Nanobody mutations against a ParB/Sulfiredoxin domain-containing protein

The surface this nanobody covers is mostly loop, with exposed phenylalanines and prolines set among glutamates and arginines. It belongs to a ParB/Sulfiredoxin domain-containing protein from Pseudomonadota. All structures here are computed, so read every effect on binding as a prediction rather than a measurement.

Target sequence: MRFRFPLLPAEFEIPDAWWSDAGMNAFCARTPAYRSALGAIAVPLREIEPPFRNPEAMRDWHGFDRERLVRILNGIAADTVIAPVPVSTLARTGFPESPFRYRIRDGLHRFYASVAAGFECLPVVIE

Starting nanobody: DVQLVESGGGLVQPGGSLRLSCAASGFIWGIEVQGWFRQAPGKEREFIGSIRVNLGTTFYAVSEKGRFTISRDNSKNTLYLQMNSLRPEDTAVYYCAARVVFSPDRVTLYWGQGTLVTVSS

Folding the sequences together gives this model.
Amino acid sequence: MRFRFPLLPAEFEIPDAWWSDAGMNAFCARTPAYRSALGAIAVPLREIEPPFRNPEAMRDWHGFDRERLVRILNGIAADTVIAPVPVSTLARTGFPESPFRYRIRDGLHRFYASVAAGFECLPVVIE
Amino acid sequence: DVQLVESGGGLVQPGGSLRLSCAASGFIWGIEVQGWFRQAPGKEREFIGSIRVNLGTTFYAVSEKGRFTISRDNSKNTLYLQMNSLRPEDTAVYYCAARVVFSPDRVTLYWGQGTLVTVSS
């Protein structure tokens, strides 16, 4: 299955088998974001710089770890509580990053799962 | 470490075209963003545009709309700048740069040596 980024004119792919294994076939986003812990705030996914996926480090498929991604998607489908993503305010690191406000510190799979699920926001903690 | 080597600069007439190359070597797996800058004599370094290596998406600074195109051949780890309809004002040293991610907390900027482009009659 192919999914569009919220802002960038780009796509990413999740294998159909992984989507089915996670129980996502009948899923429809009914809330802005996945259910998260008390103290999380929801920020628009379009304001978050997509985390760098290194295909050489995550060899399962296209820079994803299959077990982590399927587990997160299954948690979304089952409406379980999922930890918020730690982010920082985007600092300039030599390049103008015009449309983004936040950079993910940890939580690559939660970001991509949220985009794929059709959420508008991501539960975060700003560090 | 990452090394960046620019090439393709030279003398070109107004209205001409030039393609610059930037070959990357070393720890290439960490290269998240690459881009082009230029510095004309007596001026500050100016951002031209960048590409996100993993996504292929590009961002361009201002004004030189449609004249400059950034692309990357990921199989060769080589960044390109295609410059068309060149003007004397485009005379500058052109620099390749890379944002390299070693860990979420360790992000480093690397620069090439620069390549001179002279646009003159």
């Amino acid at each position: 299955m192919r999914f569009r980024f919220p802002l960038l004119p780009a796509e990413f792919e999740i294998p159909d088998a992984w989507w089915s294994d996670a129980g996502m076939n009948a899923f429809c986003a009914r809330t802005p974001a996945y259910r998260s812990a008390l103290g999380a705030i929801a920020v628009p996914l379009r304001e978050i710089e997509p985390p760098f996926r290194n295909p050489e480090a995550m060899r399962d498929w296209h820079g994803f770890d299959r077990e982590r991604l399927v587990r997160i998607l299954n948690g979304i489908a089952a409406d379980t509580v999922i930890a918020p993503v730690p982010v920082s305010t985007l600092a300039r690191t030599g390049f103008p990053e015009s449309p983004f406000r936040y950079r993910i510190r940890d939580g690559l799979h939660r970001f991509y799962a949220s985009v794929a699920a059709g959420f508008e926001c991501l539960p975060v903690v700003i560090e | 470490d990452v090394q960046l080597v620019e090439s393709g600069g030279g003398l070109v007439q107004p209205g001409g075209s030039l393609r610059l190359s930037c070959a990357a070597s070393g720890f290439i797996w960490g290269i998240e963003v690459q881009g082009w800058f230029r510095q004309a004599p007596g001026k500050e370094r100016e951002f031209i545009g960048s590409i996100r290596v993993n996504l292929g998406t590009t961002f361009y600074a201002v004004s030189e709309k449609g004249r400059f195109t950034i692309s990357r051949d990921n199989s060769k780890n080589t960044l390109y700048l295609q410059m068309n309809s060149l003007r004397p004002e485009d005379t500058a040293v052109y620099y390749c740069a890379a944002r390299v991610v070693f860990s979420p907390d360790r992000v480093t900027l690397y620069w090439g040596q620069g390549t001179l482009v002279t646009v003159s009659s």

Numbering runs sequentially along each chain, not by an antibody scheme. Each mutant is made from and compared with the parent, the best design up to that point.

1. Q: Binder Gly30 in CDR1 grazes target Phe52, and binder Val107 in CDR3 grazes target Arg103. What does G30F/V107T do? A: The modelled interface deteriorates sharply, and the mutant cannot be placed reliably on the target. Such faint contacts do not explain the result, and neither mutation can be blamed alone.

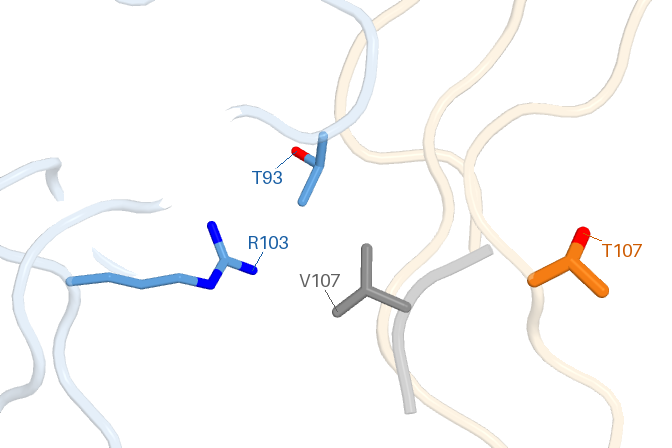
V107T overlaid on the parent's pose, with the old side chain gray, the new one orange, and target Thr93 and Arg103 blue. Dashes in these pictures mark polar contacts in a single prediction; the text goes by what most predictions agree on, which may be fewer bonds.

2. Q: Binder Glu32 in CDR1 rests against target Phe52 and forms a salt bridge with target Arg103, but lies near the target's similarly charged Glu49. How does E32R fare? A: There is a large deterioration in the modelled interface, with no dependable pose. Arginine might complement Glu49, but it probably replaces the attraction to Arg103 with repulsion.

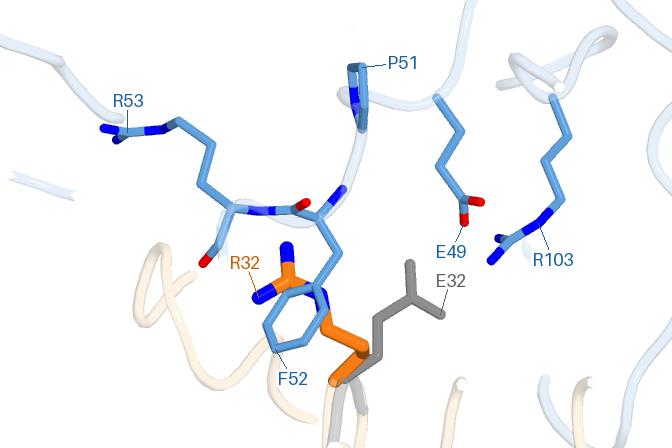
E32R overlaid on the parent's pose near target Glu49, Phe52 and Arg103.

3. Q: E32Y puts a neutral aromatic in place of that glutamate beside target Phe52 and Arg103. What follows? A: The modelled interface deteriorates badly, and the nanobody's placement becomes uncertain. Relief from the repulsion with target Glu49 apparently cannot make up for losing the salt bridge and accommodating a ring.

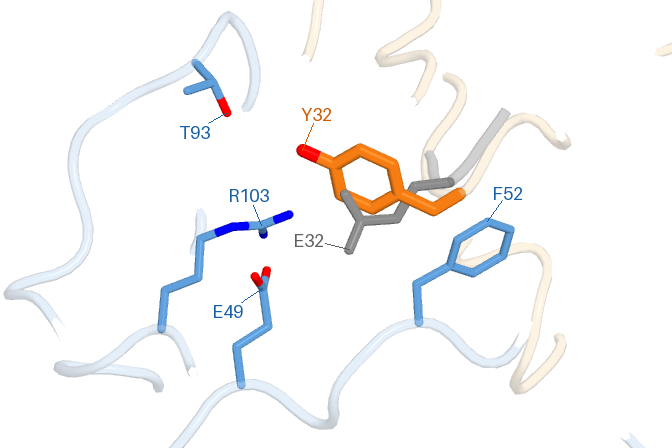
E32Y overlaid on the parent's pose near target Glu49, Phe52, Thr93 and Arg103.

4. Q: Binder Arg52 in CDR2 lies against target Glu49 and forms salt bridges with it and target Glu97. What is the effect of R52V? A: The modelled interface deteriorates greatly, leaving no trustworthy pose. Valine has no charge and is probably too short to provide packing in exchange.

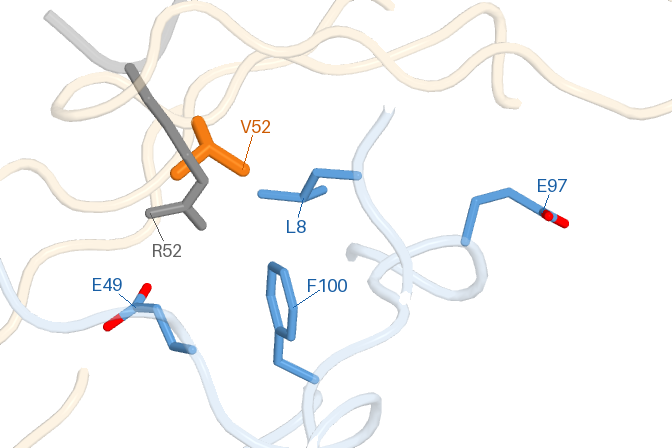
R52V with target Leu8, Glu49, Glu97 and Phe100.

5. Q: What happens when E32F replaces the binder glutamate that touches target Phe52 and pairs with target Arg103? A: A steep deterioration of the modelled interface follows, again without a settled pose. Two phenylalanines could stack in principle, but the three replacements together suggest that this site prefers an acid.

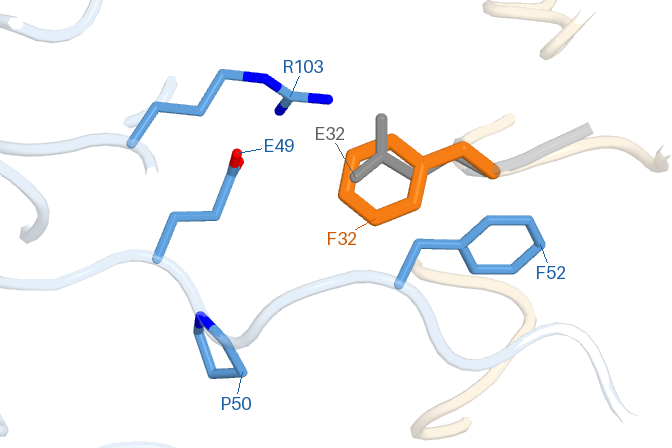
E32F overlaid on the parent's pose near target Glu49, Pro50, Phe52 and Arg103.

6. Q: Binder Asn54 in CDR2 sits against target Phe52 and hydrogen-bonds to the backbone of target Arg53. What does N54D do? A: The modelled interface improves greatly, and this mutant becomes the parent. Aspartate keeps both contacts. Nearby, binder Arg52 leaves target Glu49 for a hydrogen bond to the backbone of target Pro50, while binder Phe59 meets target Glu97. A carboxylate of nearly the same shape may accept the backbone hydrogen bond better and help reposition the arginine.

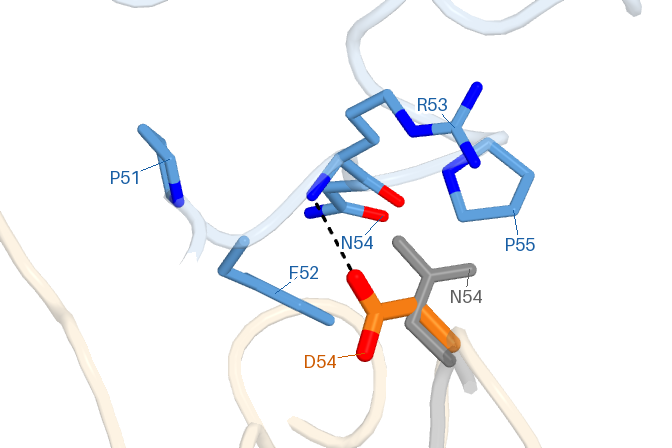
N54D with target Pro51, Phe52, Arg53 and Asn54.

7. Q: With binder Arg52 now bonded to the backbone of target Pro50, how does R52E fare? A: The modelled interface deteriorates severely, and no reliable pose emerges. Glutamate cannot donate a hydrogen bond to a backbone carbonyl, and target Glu49 probably repels it.

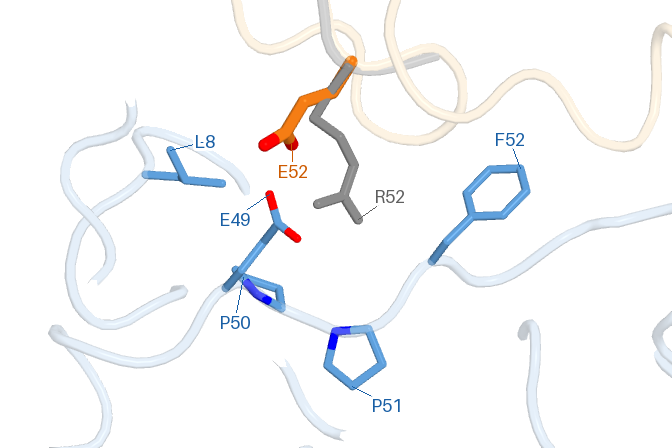
R52E overlaid on the parent's pose near target Glu49, Pro50 and Pro51.

8. Q: Binder Ser50 in CDR2 contacts target Phe95. What comes of S50V? A: The modelled interface deteriorates. Valine still touches Phe95, so the contacts offer no clear explanation. A branched, wholly nonpolar side chain may sit poorly beside this target loop's backbone.

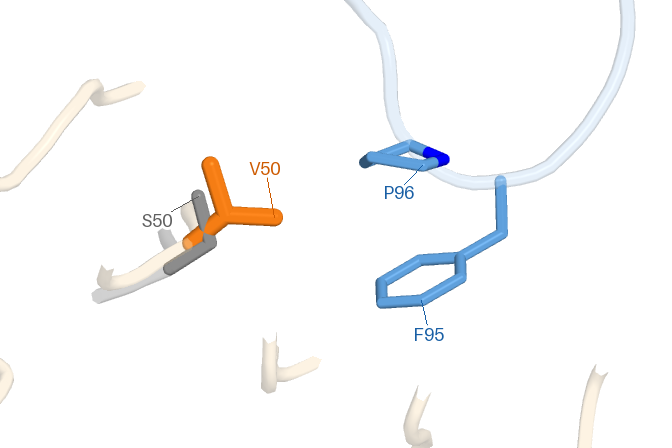
S50V with target Phe95 and Pro96.

9. Q: Binder Ala97 in CDR3 only brushes target Phe95. What is the effect of A97R? A: The modelled interface improves, and the mutation is carried forward. Arginine lies against Phe95 and hydrogen-bonds to the backbone of target Gly94. Binder Arg52 and Arg99 also gain bonds to the target backbone, at Pro51 and Thr93 respectively. The long side chain seems to serve twice, covering the ring while its polar tip reaches the main chain.

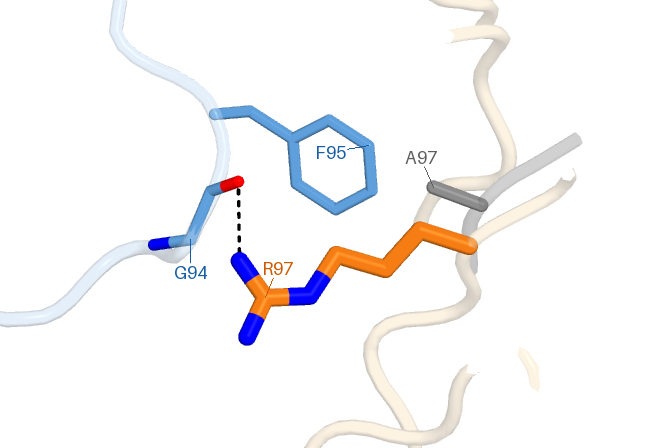
A97R with target Gly94 and Phe95.

10. Q: Binder Asp54 touches target Phe52 and bonds to the backbone of target Arg53. What does D54W do? A: The modelled interface deteriorates sharply. Tryptophan contacts both residues but lacks the hydrogen bond. Binder Arg52 abandons the backbone of target Pro50 and Pro51 for target Glu49, and binder Val101 loses target Phe52. Extra bulk appears to be a poor substitute for these polar links.

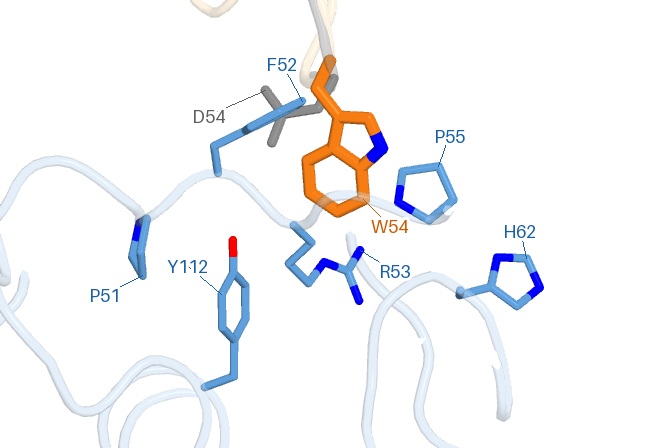
D54W with target Phe52, Arg53, His62 and Tyr112.

11. Q: Binder Val33 in CDR1 leans on target Phe95. How does V33Y fare? A: The modelled interface is essentially unchanged, so the parent keeps valine. Tyrosine retains Phe95 and adds packing and a hydrogen bond with target Glu49. The cost of burying polar groups may cancel that gain.

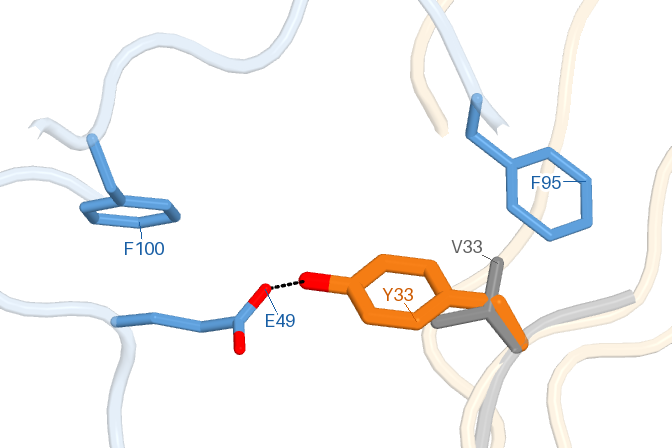
V33Y with target Glu49, Phe95 and Phe100.

12. Q: Binder Gly30 skims target Phe52 and Asn54, while binder Thr57 in CDR2 touches target Pro9. What follows from G30Y/T57V? A: Together they improve the modelled interface, and both join the parent. The tyrosine still makes only faint contact, whereas the valine meets both target Leu8 and Pro9. Binder Pro104 gains contact with target Arg105, and binder Val101 loses target Phe52. Valine plausibly suits the nonpolar patch, but neither mutation is tested alone.

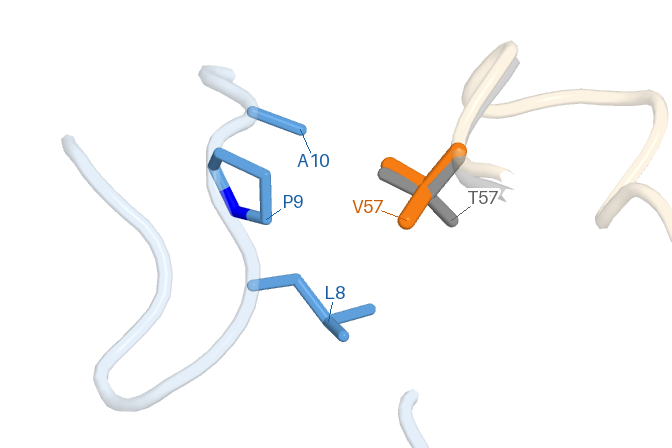
T57V with target Leu8, Pro9 and Ala10.

13. Q: Binder Tyr30 lightly touches target Phe52 and Asn54, and binder Glu32 pairs with target Arg103. What does Y30S/E32D do? A: This pair makes the modelled interface deteriorate. Serine has no consistent contact, and aspartate stays near target Phe52 and Glu49 but loses the salt bridge. Binder Arg52 and Arg99 also lose their bonds to the target backbone. Aspartate may be too short to reach Arg103, though the serine could share the blame.

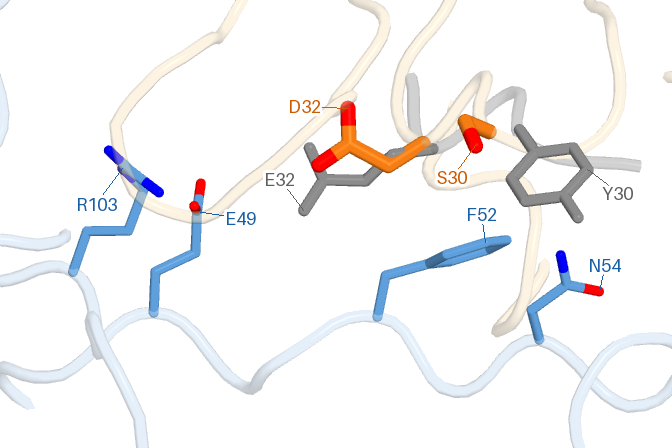
Y30S/E32D with target Glu49, Phe52, Asn54 and Arg103.

14. Q: Binder Gly35 in CDR1 scarcely reaches target Phe95. What is the effect of G35R? A: The modelled interface deteriorates greatly. Arginine forms a salt bridge with target Glu97, but binder Glu32, Val33 and Phe37 lose their contacts with target Arg103, Phe95 and Pro96, respectively. A large side chain here probably pushes the target loop out of place.

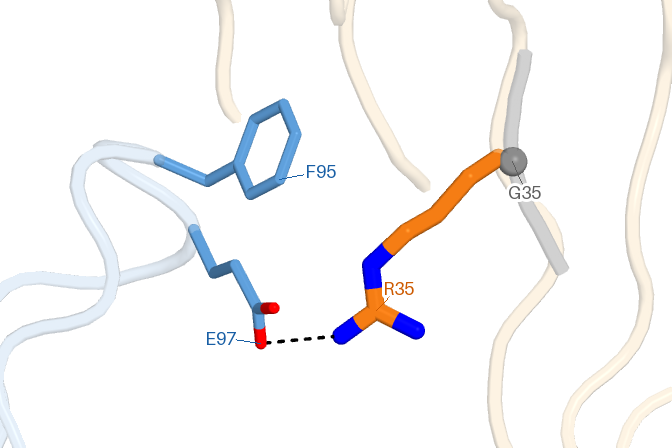
G35R with target Phe95 and Glu97.

15. Q: Binder Arg52 hydrogen-bonds to the backbone of target Pro50 and Pro51. How does R52F fare? A: The result is a large deterioration of the modelled interface. Phenylalanine trades those bonds for packing against target Glu49 and Phe100, and binder Arg99 loses its hold on target Thr93. The rigid ring may fit only by disturbing neighbouring contacts.

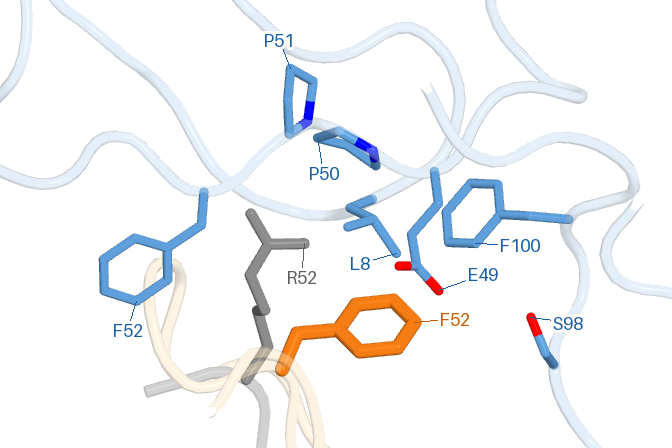
R52F with target Glu49, Pro50, Pro51 and Phe100.

16. Q: Binder Trp29 in CDR1 lies against target Glu56 and bonds through its backbone to target Asn54, while binder Arg52 holds target Pro50 and Pro51. What does W29F/R52L do? A: The modelled interface holds about level, and the parent stays. The phenylalanine makes no lasting contact, and the leucine settles against target Glu49 and Phe100. Packing shifts elsewhere, with binder Tyr30 and Val53 gaining target Phe52 as binder Glu32 loses it. Leucine may fill the space better than valine or phenylalanine, but the paired mutation leaves this uncertain.

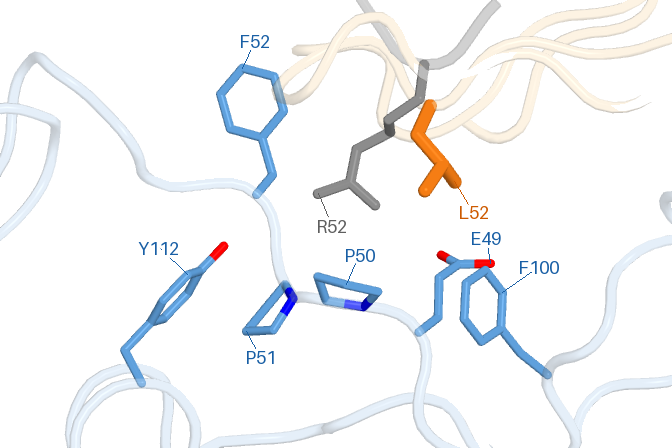
R52L with target Glu49, Pro50, Pro51 and Phe100.

17. Q: D54F replaces the binder aspartate that meets target Phe52 and the backbone of target Arg53. What happens? A: The modelled interface deteriorates steeply. Like tryptophan, phenylalanine touches both residues without the hydrogen bond, and binder Arg52 switches from the target backbone to target Glu49. The repeated pattern suggests that aspartate helps orient this arginine.

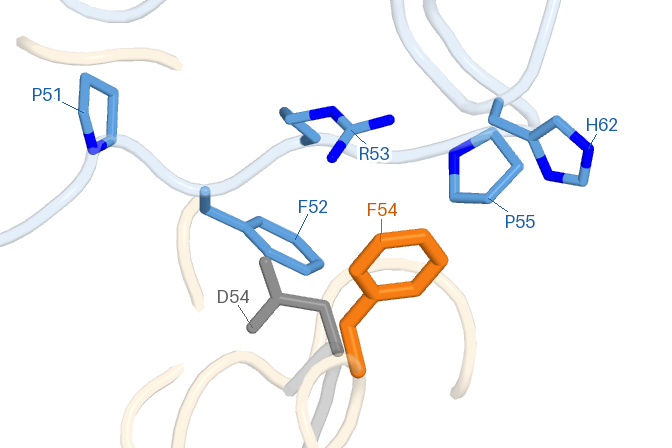
D54F with target Pro51, Phe52, Arg53 and His62.

18. Q: Binder Ser50 sits against target Phe95. What comes of S50R? A: The modelled interface improves, and the mutation is kept. Arginine preserves that contact and adds hydrogen bonds to the backbone of target Pro96 and Glu97, although binder Pro104 loses target Arg105. Its reach and hydrogen-bond donors, both missing in valine, probably account for the gain.

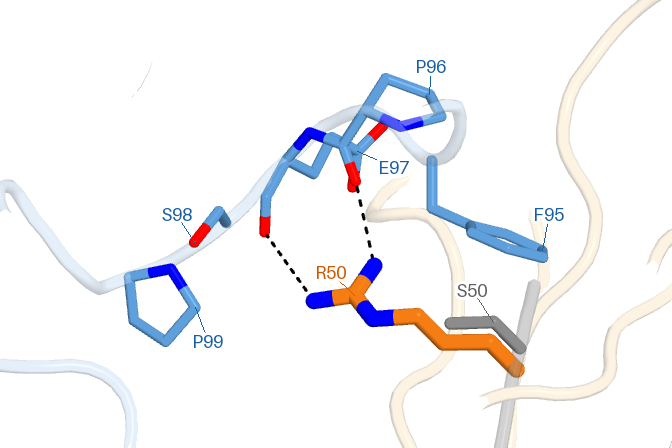
S50R with target Phe95, Pro96 and Glu97.

The best design carries G30Y/S50R/N54D/T57V/A97R. Its modelled interface is greatly improved over the start and is predicted with confidence.

Final sequence: DVQLVESGGGLVQPGGSLRLSCAASGFIWYIEVQGWFRQAPGKEREFIGRIRVDLGVTFYAVSEKGRFTISRDNSKNTLYLQMNSLRPEDTAVYYCRARVVFSPDRVTLYWGQGTLVTVSS

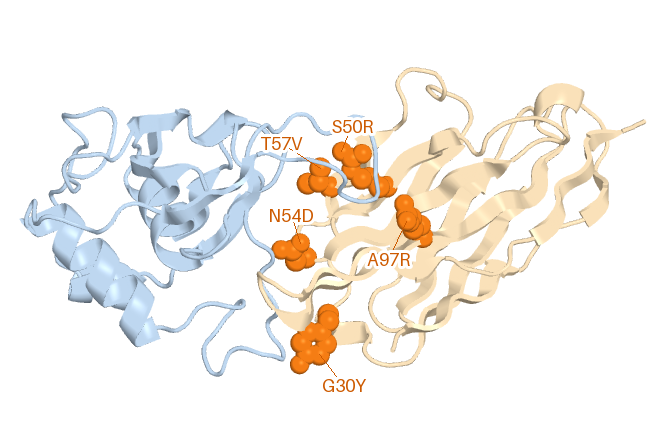
The final complex, with the target pale blue, the binder pale orange and the side chains that differ from the start as orange spheres.

The predictions favor a binder that surrounds target Phe95 and hydrogen-bonds to exposed loop backbone. Binder Val33 and Phe37 supply nonpolar packing around that ring, while binder Arg50, Arg97 and Arg99 both touch it and bond to the nearby main chain. Beside target Phe52, the preference is for two acids on the binder: a compact aspartate at 54, and a glutamate at 32 long enough to reach target Arg103. Binder Arg52 adds further backbone bonds, with leucine matching it only in combination with W29F. Binder Val57, on the target's Leu8 and Pro9 patch, is favored jointly with Tyr30.

On the binder, the predictions disfavor aromatics at 32 or 54, charge reversal at 32 or 52, valine at 50 or 52, phenylalanine at 52, and arginine in place of Gly35. A new contact is not expected to help when it comes at the expense of the polar network around it.